Biochemist: The target is an FDX-ACB domain-containing protein from the Bacteroidota/Chlorobiota group.

Target sequence: MSDTILSLSDTLNHRTVFKPFSNFPPVLRDLSILVDSSLKQGDIMDTILSVNTGKLLKKVSLYDIYEPKNEGSKKSYTYSLEYRADDRTLTNEEINKLQDKIVAELQKKLKAELRK

Starting minibinder sequence: SEEERKLAEEYYKKYRDIDPEEYSEIQGPPGMPLPFLNPEEYVKFMKKNEPKYEALLKKREEEKKKNQ

Backbone model:
Amino acid sequence: MSDTILSLSDTLNHRTVFKPFSNFPPVLRDLSILVDSSLKQGDIMDTILSVNTGKLLKKVSLYDIYEPKNEGSKKSYTYSLEYRADDRTLTNEEINKLQDKIVAELQKKLKAELRK
Amino acid sequence: SEEERKLAEEYYKKYRDIDPEEYSEIQGPPGMPLPFLNPEEYVKFMKKNEPKYEALLKKREEEKKKNQ
């Protein structure tokens, strides 16, 4: 059955929400950090969630985890962060500031080391 | 809704400590919605992916037994 045959509840949800889908594109930024291997993904996510990005950080994807042999008991996490505004196109300057806030909090709370 | 927010909180608490080695298969593009900013989307994501998360939890429990 194709998704074009929607349940009544799905149809009613669309009708009760007056927020149009935005034509403003999302912007993706990679974030790669090195943290102590005793940390868990939830510790990293809690720290990211603690940063006030307003409503601009929409999604986080974990793309890669590896343990570099030369870094001791460390793990490298690579994320893709999706930023989007509902009412405007985001500038690189705005996104860079948000990314810097997230990196700073990760460095402060988790001793994360930023990687390229 | 408050019900979706509460359910999002329950999902997040249950699965936040999943072993990171397998997250890339679950979270691939377009990525995981943020649980407290977008609770409705997070709940939909977690309902879709719950069997994978449960399998990861079982692997962690079995690995803990081996390390005893």
């Amino acid at each position: 059955m194709s998704d074009t045959i929607l349940s009544l509840s799905d149809t009613l949800n669309h009708r009760t929400v007056f927020k149009p889908f935005s034509n403003f594109p999302p912007v993706l930024r990679d974030l790669s950090i090195l943290v102590d291997s005793s940390l868990k993904q939830g510790d990293i996510m809690d720290t990211i969630l603690s940063v006030n990005t307003g409503k601009l950080l929409k999604k986080v994807s974990l793309y890669d985890i590896y343990e570099p042999k030369n870094e001791g008991s460390k793990k490298s996490y690579t994320y893709s962060l999706e930023y989007r505004a509902d009412d405007r196109t985001l500038t690189n300057e705005e996104i860079n500031k948000l990314q810097d806030k997230i990196v700073a909090e990760l460095q402060k709370k988790l001793k994360a080391e930023l990687r390229k | 809704s408050e019900e979706e927010r509460k359910l999002a909180e329950e999902y997040y608490k249950k699965y936040r400590d999943i072993d990171p080695e397998e997250y890339s298969e679950i979270q691939g593009p377009p990525g995981m919605p943020l649980p407290f900013l977008n609770p409705e989307e997070y709940v939909k994501f977690m309902k879709k992916n719950e069997p994978k998360y449960e399998a990861l939890l079982k692997k962690r429990e079995e690995e803990k037994k081996k390390n005893q």

Structural biologist: All the structures, and every shift in binding, are computed predictions that no measurement has confirmed.

Biochemist: What does P30G do to the starting binder?

Structural biologist: It is predicted to be beneficial and becomes the current lead. Proline and glycine alike only graze the target's Lys59 and Ser61 from this loop position. The differences lie nearby: binder Tyr23 gains a hydrogen bond to the backbone of target Val60, and binder Gln27 meets and hydrogen-bonds to target Ser61, although binder Met32 leaves target Met45. Glycine's flexibility may let the neighboring residues settle along the target's strand.

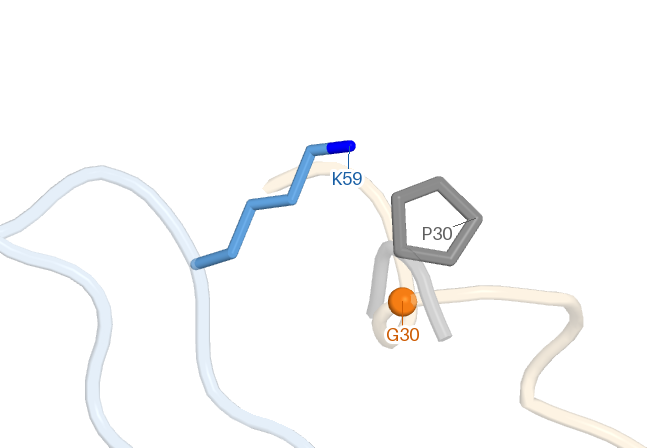
P30G beside target Lys59, with the old side chain in gray, the new one in orange and target residues in blue. Dashes in these pictures mark polar contacts in a single prediction; only those that persist from model to model count as bonds in the text.

Biochemist: How about L34N, in the same loop?

Structural biologist: The calculation favors it, so it is carried forward. Leucine lies against the target's Leu49, Leu57, Lys58 and Lys59. Asparagine keeps the Lys58 contact, hydrogen-bonds to the backbone of Leu57 and pairs its own backbone with that of Lys58. Exposed backbone at a strand edge plausibly suits a small amide better than a hydrocarbon. Binder Met32 also regains target Met45, and binder Glu41 forms a salt bridge with target Lys59, while binder Leu37 loses touch with Lys58.

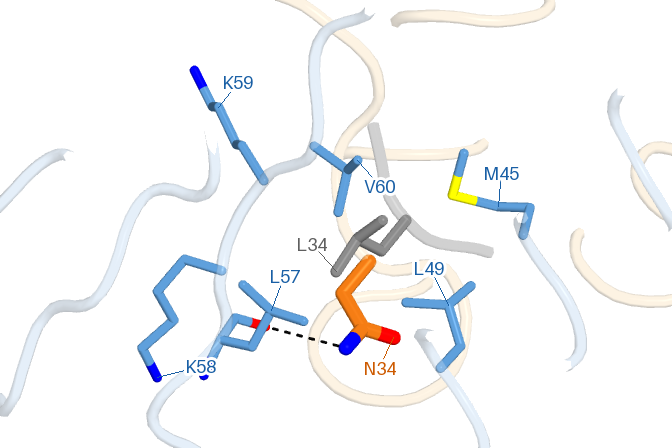
L34N with target Met45, Leu49 and Leu57 through Val60.

Biochemist: What happens with E21V+S24H, in the second helix?

Structural biologist: This mutant is superior by the score and takes over as the current lead. Valine gives up glutamate's salt bridge to target Lys75 but rests against both that lysine and Ile65. Where serine touches only target Leu62, histidine spans Leu62, Tyr63 and Ile65 and hydrogen-bonds to the backbone of the first two. Binder Pro20 picks up target Gln41, and binder Asp19 loses its salt bridge to target Lys40. Fuller coverage of this largely hydrophobic patch may outweigh the lost charge pairs, but neither mutation can be credited alone.

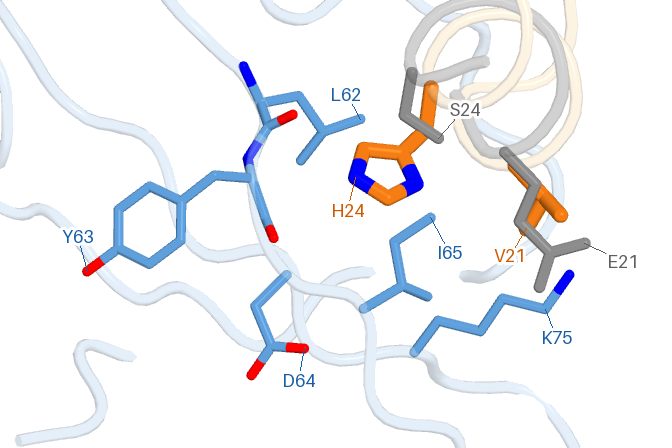
E21V+S24H facing target Leu62, Tyr63, Asp64, Ile65 and Lys75.

Biochemist: And M32F, back in the loop?

Structural biologist: That is a large predicted loss, and methionine stays. Both residues touch target Met45 and make a backbone hydrogen bond with Val60, and the only contact to go is between binder Val21 and target Lys75. A bulky, rigid ring may fit less comfortably here, but the contacts don't account for so big a drop.

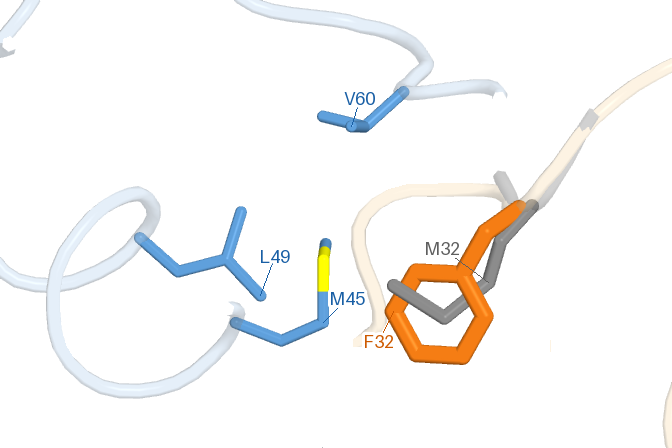
M32F near target Met45, Leu49 and Val60.

Biochemist: What does I18E do, just before the second helix?

Structural biologist: It is predicted to be neutral and is not adopted. Either residue hydrogen-bonds to target Gln41 through its own backbone, which may make the side chain less important. The binder does shift: its Arg16 gains a backbone hydrogen bond to Gln41 and its Asp17 engages target Lys40 and Gly42, while its Pro20 leaves Lys40, Gln41 and Tyr77. These exchanges appear to cancel.

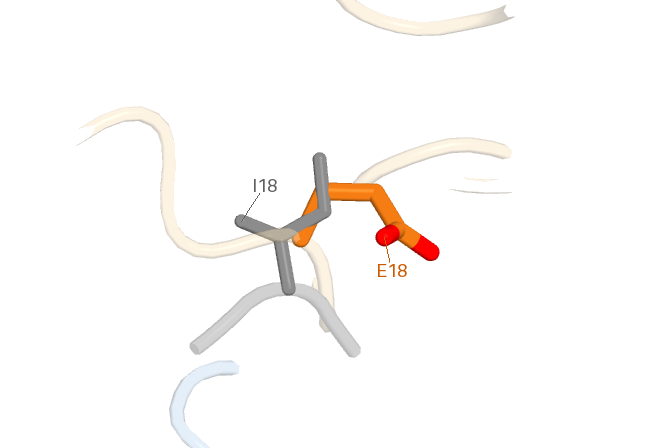
I18E, with the old binder overlaid on the new pose and no target residue near enough to draw.

Biochemist: How does L37F+E41Q fare?

Structural biologist: The calculation disfavors it, so the current lead stands. Phenylalanine leans on target Lys55 just as leucine does. Glutamine, in the binder's third helix, lacks the charge for glutamate's salt bridge to target Lys59 and finds no lasting partner. Either that loss or the extra bulk at position 37 could be responsible.

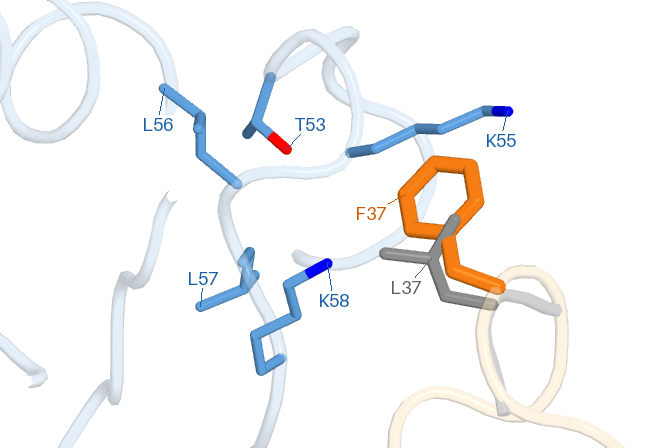
The L37F mutation beside target Thr53 and Lys55 through Lys58.

Biochemist: What about E4I+E9L, in the first helix?

Structural biologist: The pair is predicted to be advantageous, and both are kept. Neither position makes a persistent contact with the target before or after, so the interface offers no explanation. Replacing two glutamates with hydrophobic residues might affect the binder's own fold or its net charge, but that is conjecture.

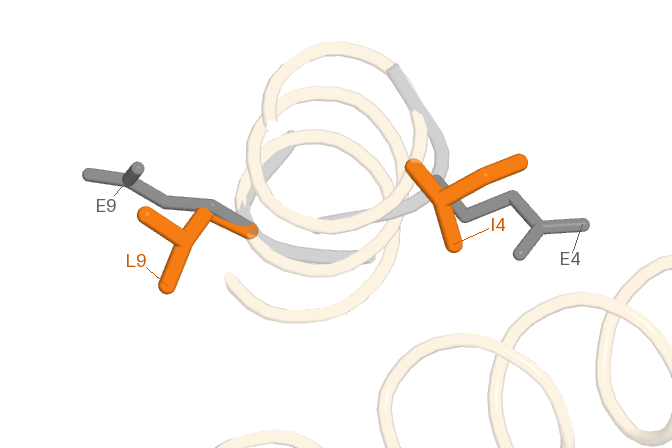
E4I+E9L, with no target residue close enough to show.

Biochemist: What is the prediction for I18S+H24Y?

Structural biologist: It is far inferior by the score and is dropped. Serine keeps the backbone bond to target Gln41. Tyrosine reproduces histidine's contacts with target Leu62, Tyr63 and Ile65, including the hydrogen bond to the Tyr63 backbone. However, binder Tyr23 loses target Leu62, and binder Gln27 loses its bond to target Ser61. The helix may sit less snugly, though I can't assign that to one mutation.

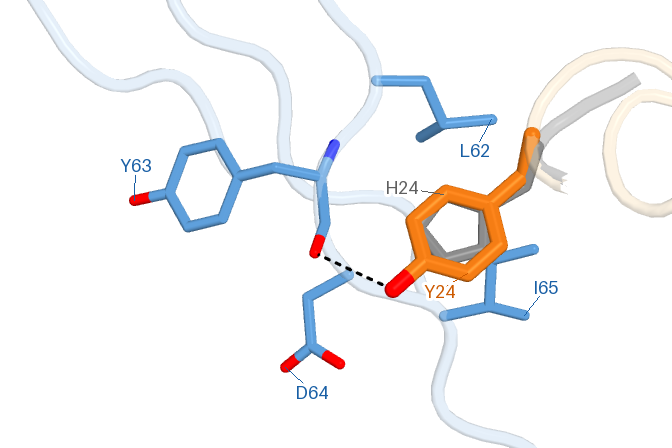
The H24Y mutation against target Leu62 through Ile65.

Biochemist: And H24W+F36W?

Structural biologist: This mutant is predicted to be tolerated, with no real change, and the current lead remains. Tryptophan at 24 covers the same target residues as histidine but drops the bond to the Tyr63 backbone. At loop position 36, tryptophan merely brushes target Leu49, which phenylalanine contacts firmly. Binder Tyr23 again loses target Leu62, and binder Gln27 loses its bonds to Ser61 and Leu62. So ring size at 24 and those lost contacts are unlikely to be the whole explanation for the previous mutant.

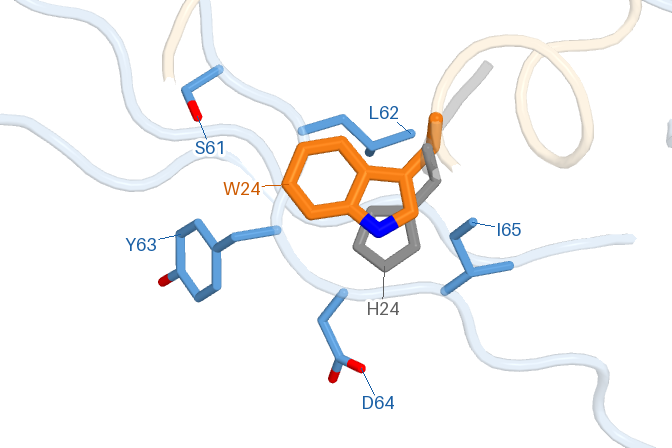
The H24W mutation alongside target Ser61 through Ile65.

Biochemist: What does L37V do?

Structural biologist: It comes out neutral in the calculation, so the current lead keeps leucine. Valine still reaches target Lys55, and binder Asn34 adds a contact with target Leu49. A smaller aliphatic side chain seems sufficient against this target loop.

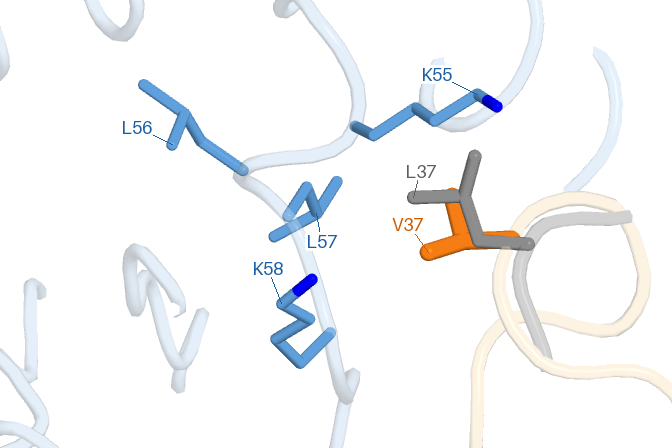
L37V next to target Lys55 through Lys58.

Biochemist: How does P35Y+E41L compare?

Structural biologist: It is predicted to be strongly deleterious and is set aside. Tyrosine takes over proline's contact with target Leu49, but neighboring binder Phe36 loses its own. Leucine at 41 cannot form the salt bridge with target Lys59. Binder Gly30 gains a backbone hydrogen bond to that lysine, while binder Gln27 releases target Ser61. Proline may help shape the loop around Leu49, but its removal is confounded with the charge change.

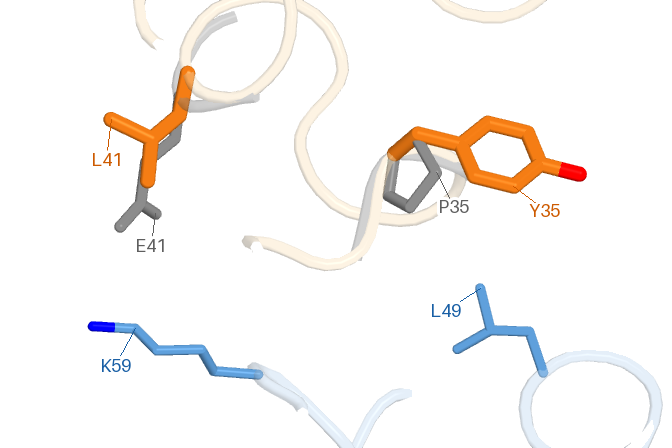
P35Y+E41L with target Leu49 and Lys59.

Biochemist: What comes of I18L+Y23H+N38S?

Structural biologist: The calculation heavily disfavors it, and none of the three is kept. Leucine preserves the backbone bond to target Gln41. Histidine touches Gln41 but, unlike tyrosine, misses target Leu62. Loop position 38 swaps a glancing contact with target Lys58 for one with target Leu12. The pose moves, bringing binder Pro35 onto target Met45 and binder Phe36 onto Leu57 and Lys58, while binder Tyr12, His24 and Gln27 lose hydrogen bonds to target Asp46, Tyr63 and Ser61, respectively. The shorter ring at 23 is one possible cause.

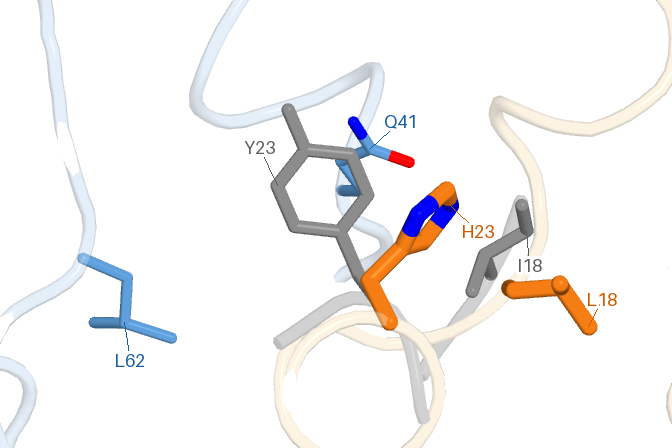
The Y23H and I18L mutations near target Gln41 and Leu62.

Biochemist: What about F45Y, in the binder's third helix?

Structural biologist: The score is essentially unchanged, and phenylalanine stays. Neither ring has a consistent contact with the target, so the added hydroxyl presumably has little to offer the interface.

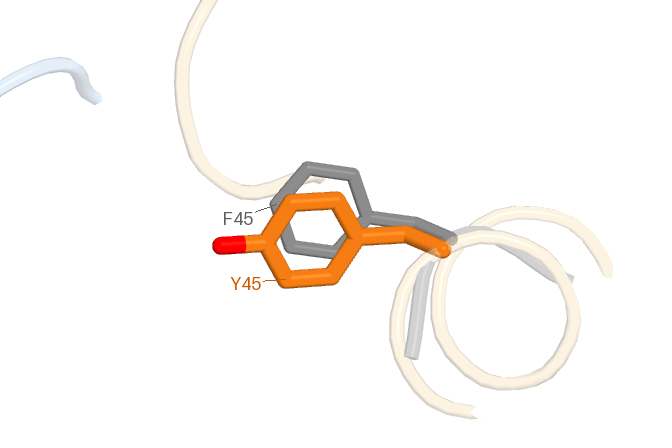
F45Y, with no target residue within drawing range.

Biochemist: And I18Q+N34D?

Structural biologist: That gives a large predicted loss, so the current lead holds. The mutant cannot be placed reliably on the target, leaving no new contacts to interpret. In the current lead, binder Ile18 bonds to the backbone of target Gln41, and binder Asn34 to the backbones of Leu57 and Lys58. Aspartate lacks asparagine's side-chain hydrogen-bond donor and could repel a backbone carbonyl. Since glutamate is tolerated at 18, I suspect N34D, without being able to isolate it.

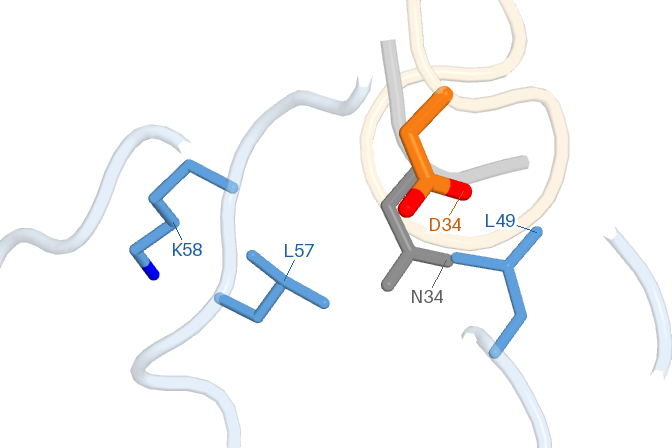
The N34D mutation with target Leu49, Leu57 and Lys58.

Biochemist: What does Y23G do?

Structural biologist: It is predicted to be very damaging and goes no further. Tyrosine bridges target Gln41 and Leu62, whereas glycine holds on to neither. Binder Ile18 also loses its bond to Gln41, and binder Pro20 leaves target Lys40 and Tyr77, although binder Arg16 and Asp17 find new contacts along target Lys40 to Gly42. This single mutation suggests that the ring anchors the second helix, which glycine may also destabilize.

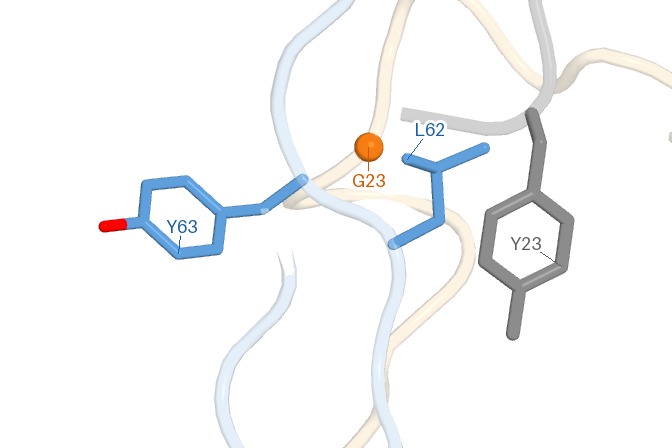
Y23G near target Leu62 and Tyr63, with the old binder overlaid on the new pose.

Biochemist: How does Y12F+R16Q+L37M turn out?

Structural biologist: It is much inferior by the score, and we stay with the current lead. In the first helix, phenylalanine still touches target Met45 and Asp46 but loses Leu49 and tyrosine's hydrogen bonds to Asp46. In the following loop, glutamine keeps backbone pairing and contact with target Gly42 but forfeits arginine's other hydrogen bond there and its salt bridges to Asp43 and Asp46. Methionine trades target Lys55 for a faint touch on Leu57, and binder His24 loses its bond to target Tyr63. Leaving the aspartates without partners is the likeliest cost, though the mutations aren't separated.

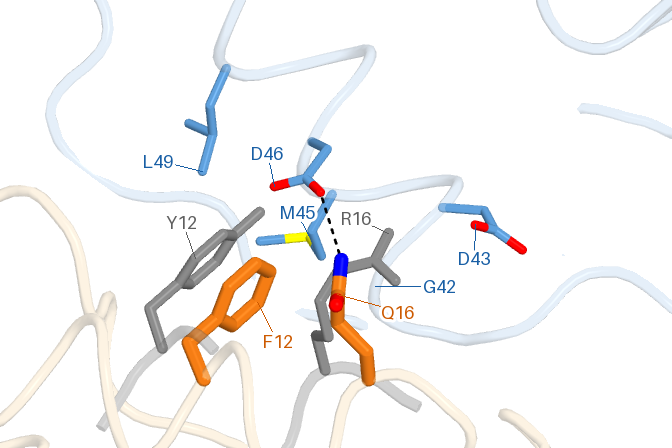
The R16Q and Y12F mutations facing target Gly42, Asp43, Met45, Asp46 and Leu49.

Biochemist: What is the outcome for R16Y+D17S+N34T?

Structural biologist: A severe loss is predicted, and the mutant is discarded. No dependable bound arrangement emerges, so I can only reason from what is replaced. Binder Arg16 supplies the charge facing target Asp43 and Asp46, Asp17 just skims target Lys40, and Asn34 bonds to target Leu57 and Lys58. Tyrosine is uncharged and threonine has a shorter reach than asparagine, so separate anchors may be disrupted at once.

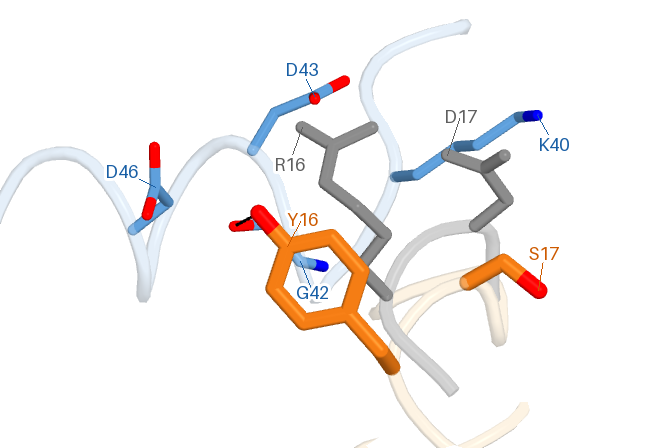
The R16Y and D17S mutations near target Lys40, Gly42, Asp43 and Asp46.

Biochemist: And Q27N+M32P+L37V?

Structural biologist: This is a predicted gain, and it becomes the current lead. Asparagine, at the end of the second helix, gives up glutamine's bonds to target Ser61 and Leu62. Proline loses target Met45 and the backbone bond to Val60, only grazing Lys59 and Val60. Valine keeps target Lys55. In exchange, binder Pro29 meets target Tyr63, binder Gly31 hydrogen-bonds through its backbone to target Lys59, and binder His24 moves its bond from Tyr63 to Leu62. The salt bridge from binder Glu41 disappears, so it looks dispensable here. L37V alone is neutral, which hints that the other mutations reshape the loop favorably.

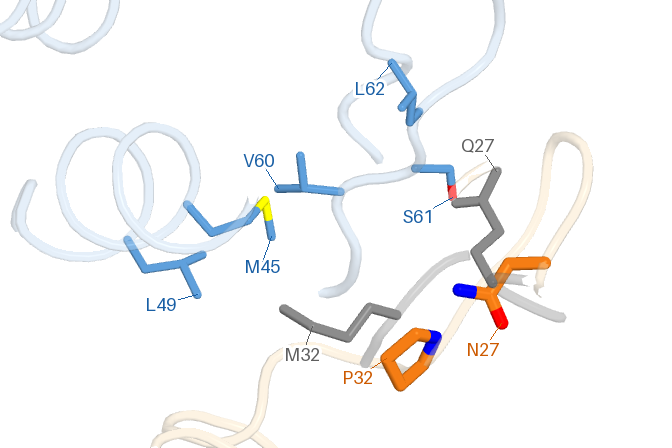
The M32P and Q27N mutations with target Met45, Leu49, Val60, Ser61 and Leu62.

Biochemist: Which design is best overall?

Structural biologist: That last mutant, which is far superior to the start by the score and has a confidently predicted interface. It carries E4I+E9L+E21V+S24H+Q27N+P30G+M32P+L34N+L37V.

Final sequence: SEEIRKLALEYYKKYRDIDPVEYHEINGPGGPPNPFVNPEEYVKFMKKNEPKYEALLKKREEEKKKNQ

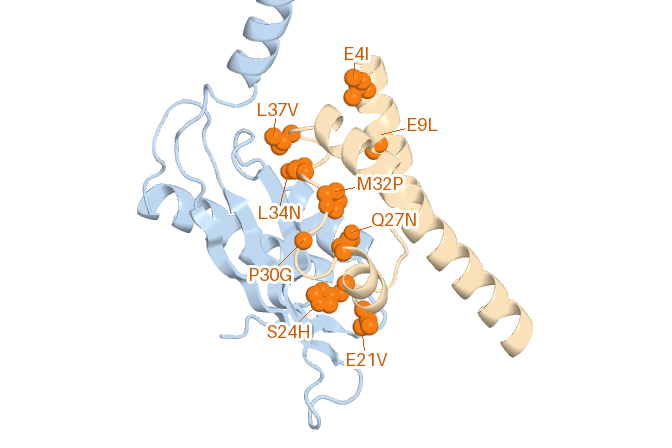
The final complex, with the target in pale blue, the binder in pale orange and side chains that differ from the start as orange spheres.

Biochemist: So what does this target want from a binder?

Structural biologist: At the target's helix, the predictions favor hydrogen-bond donors and positive charge: binder Tyr12 against Met45 and Asp46, and binder Arg16 against Gly42, Asp43 and Asp46. Binder position 18 contributes its backbone, bonding to target Gln41.

From the binder's second helix, they favor close side-chain packing: Pro20 against target Lys40, Gln41 and Tyr77, Val21 against Ile65, a large ring such as Tyr23 between Gln41 and Leu62, and His24 across Leu62, Tyr63 and Ile65.

In the binder's long loop, they favor glycine at 30 and asparagine at 34, the latter bonding to the backbone of target Leu57 and Lys58. Binder Pro29 and Gly31 meet target Tyr63 and Lys59, Pro35 and Phe36 cover Leu49, and either leucine or valine at 37 serves against Lys55.

The clearest things to avoid are glycine at 23 and phenylalanine at 32, each a large predicted loss alone. The predictions also disfavor mutants that replace Tyr12, Arg16, Asn34 or Pro35, although that evidence comes only from combined mutations.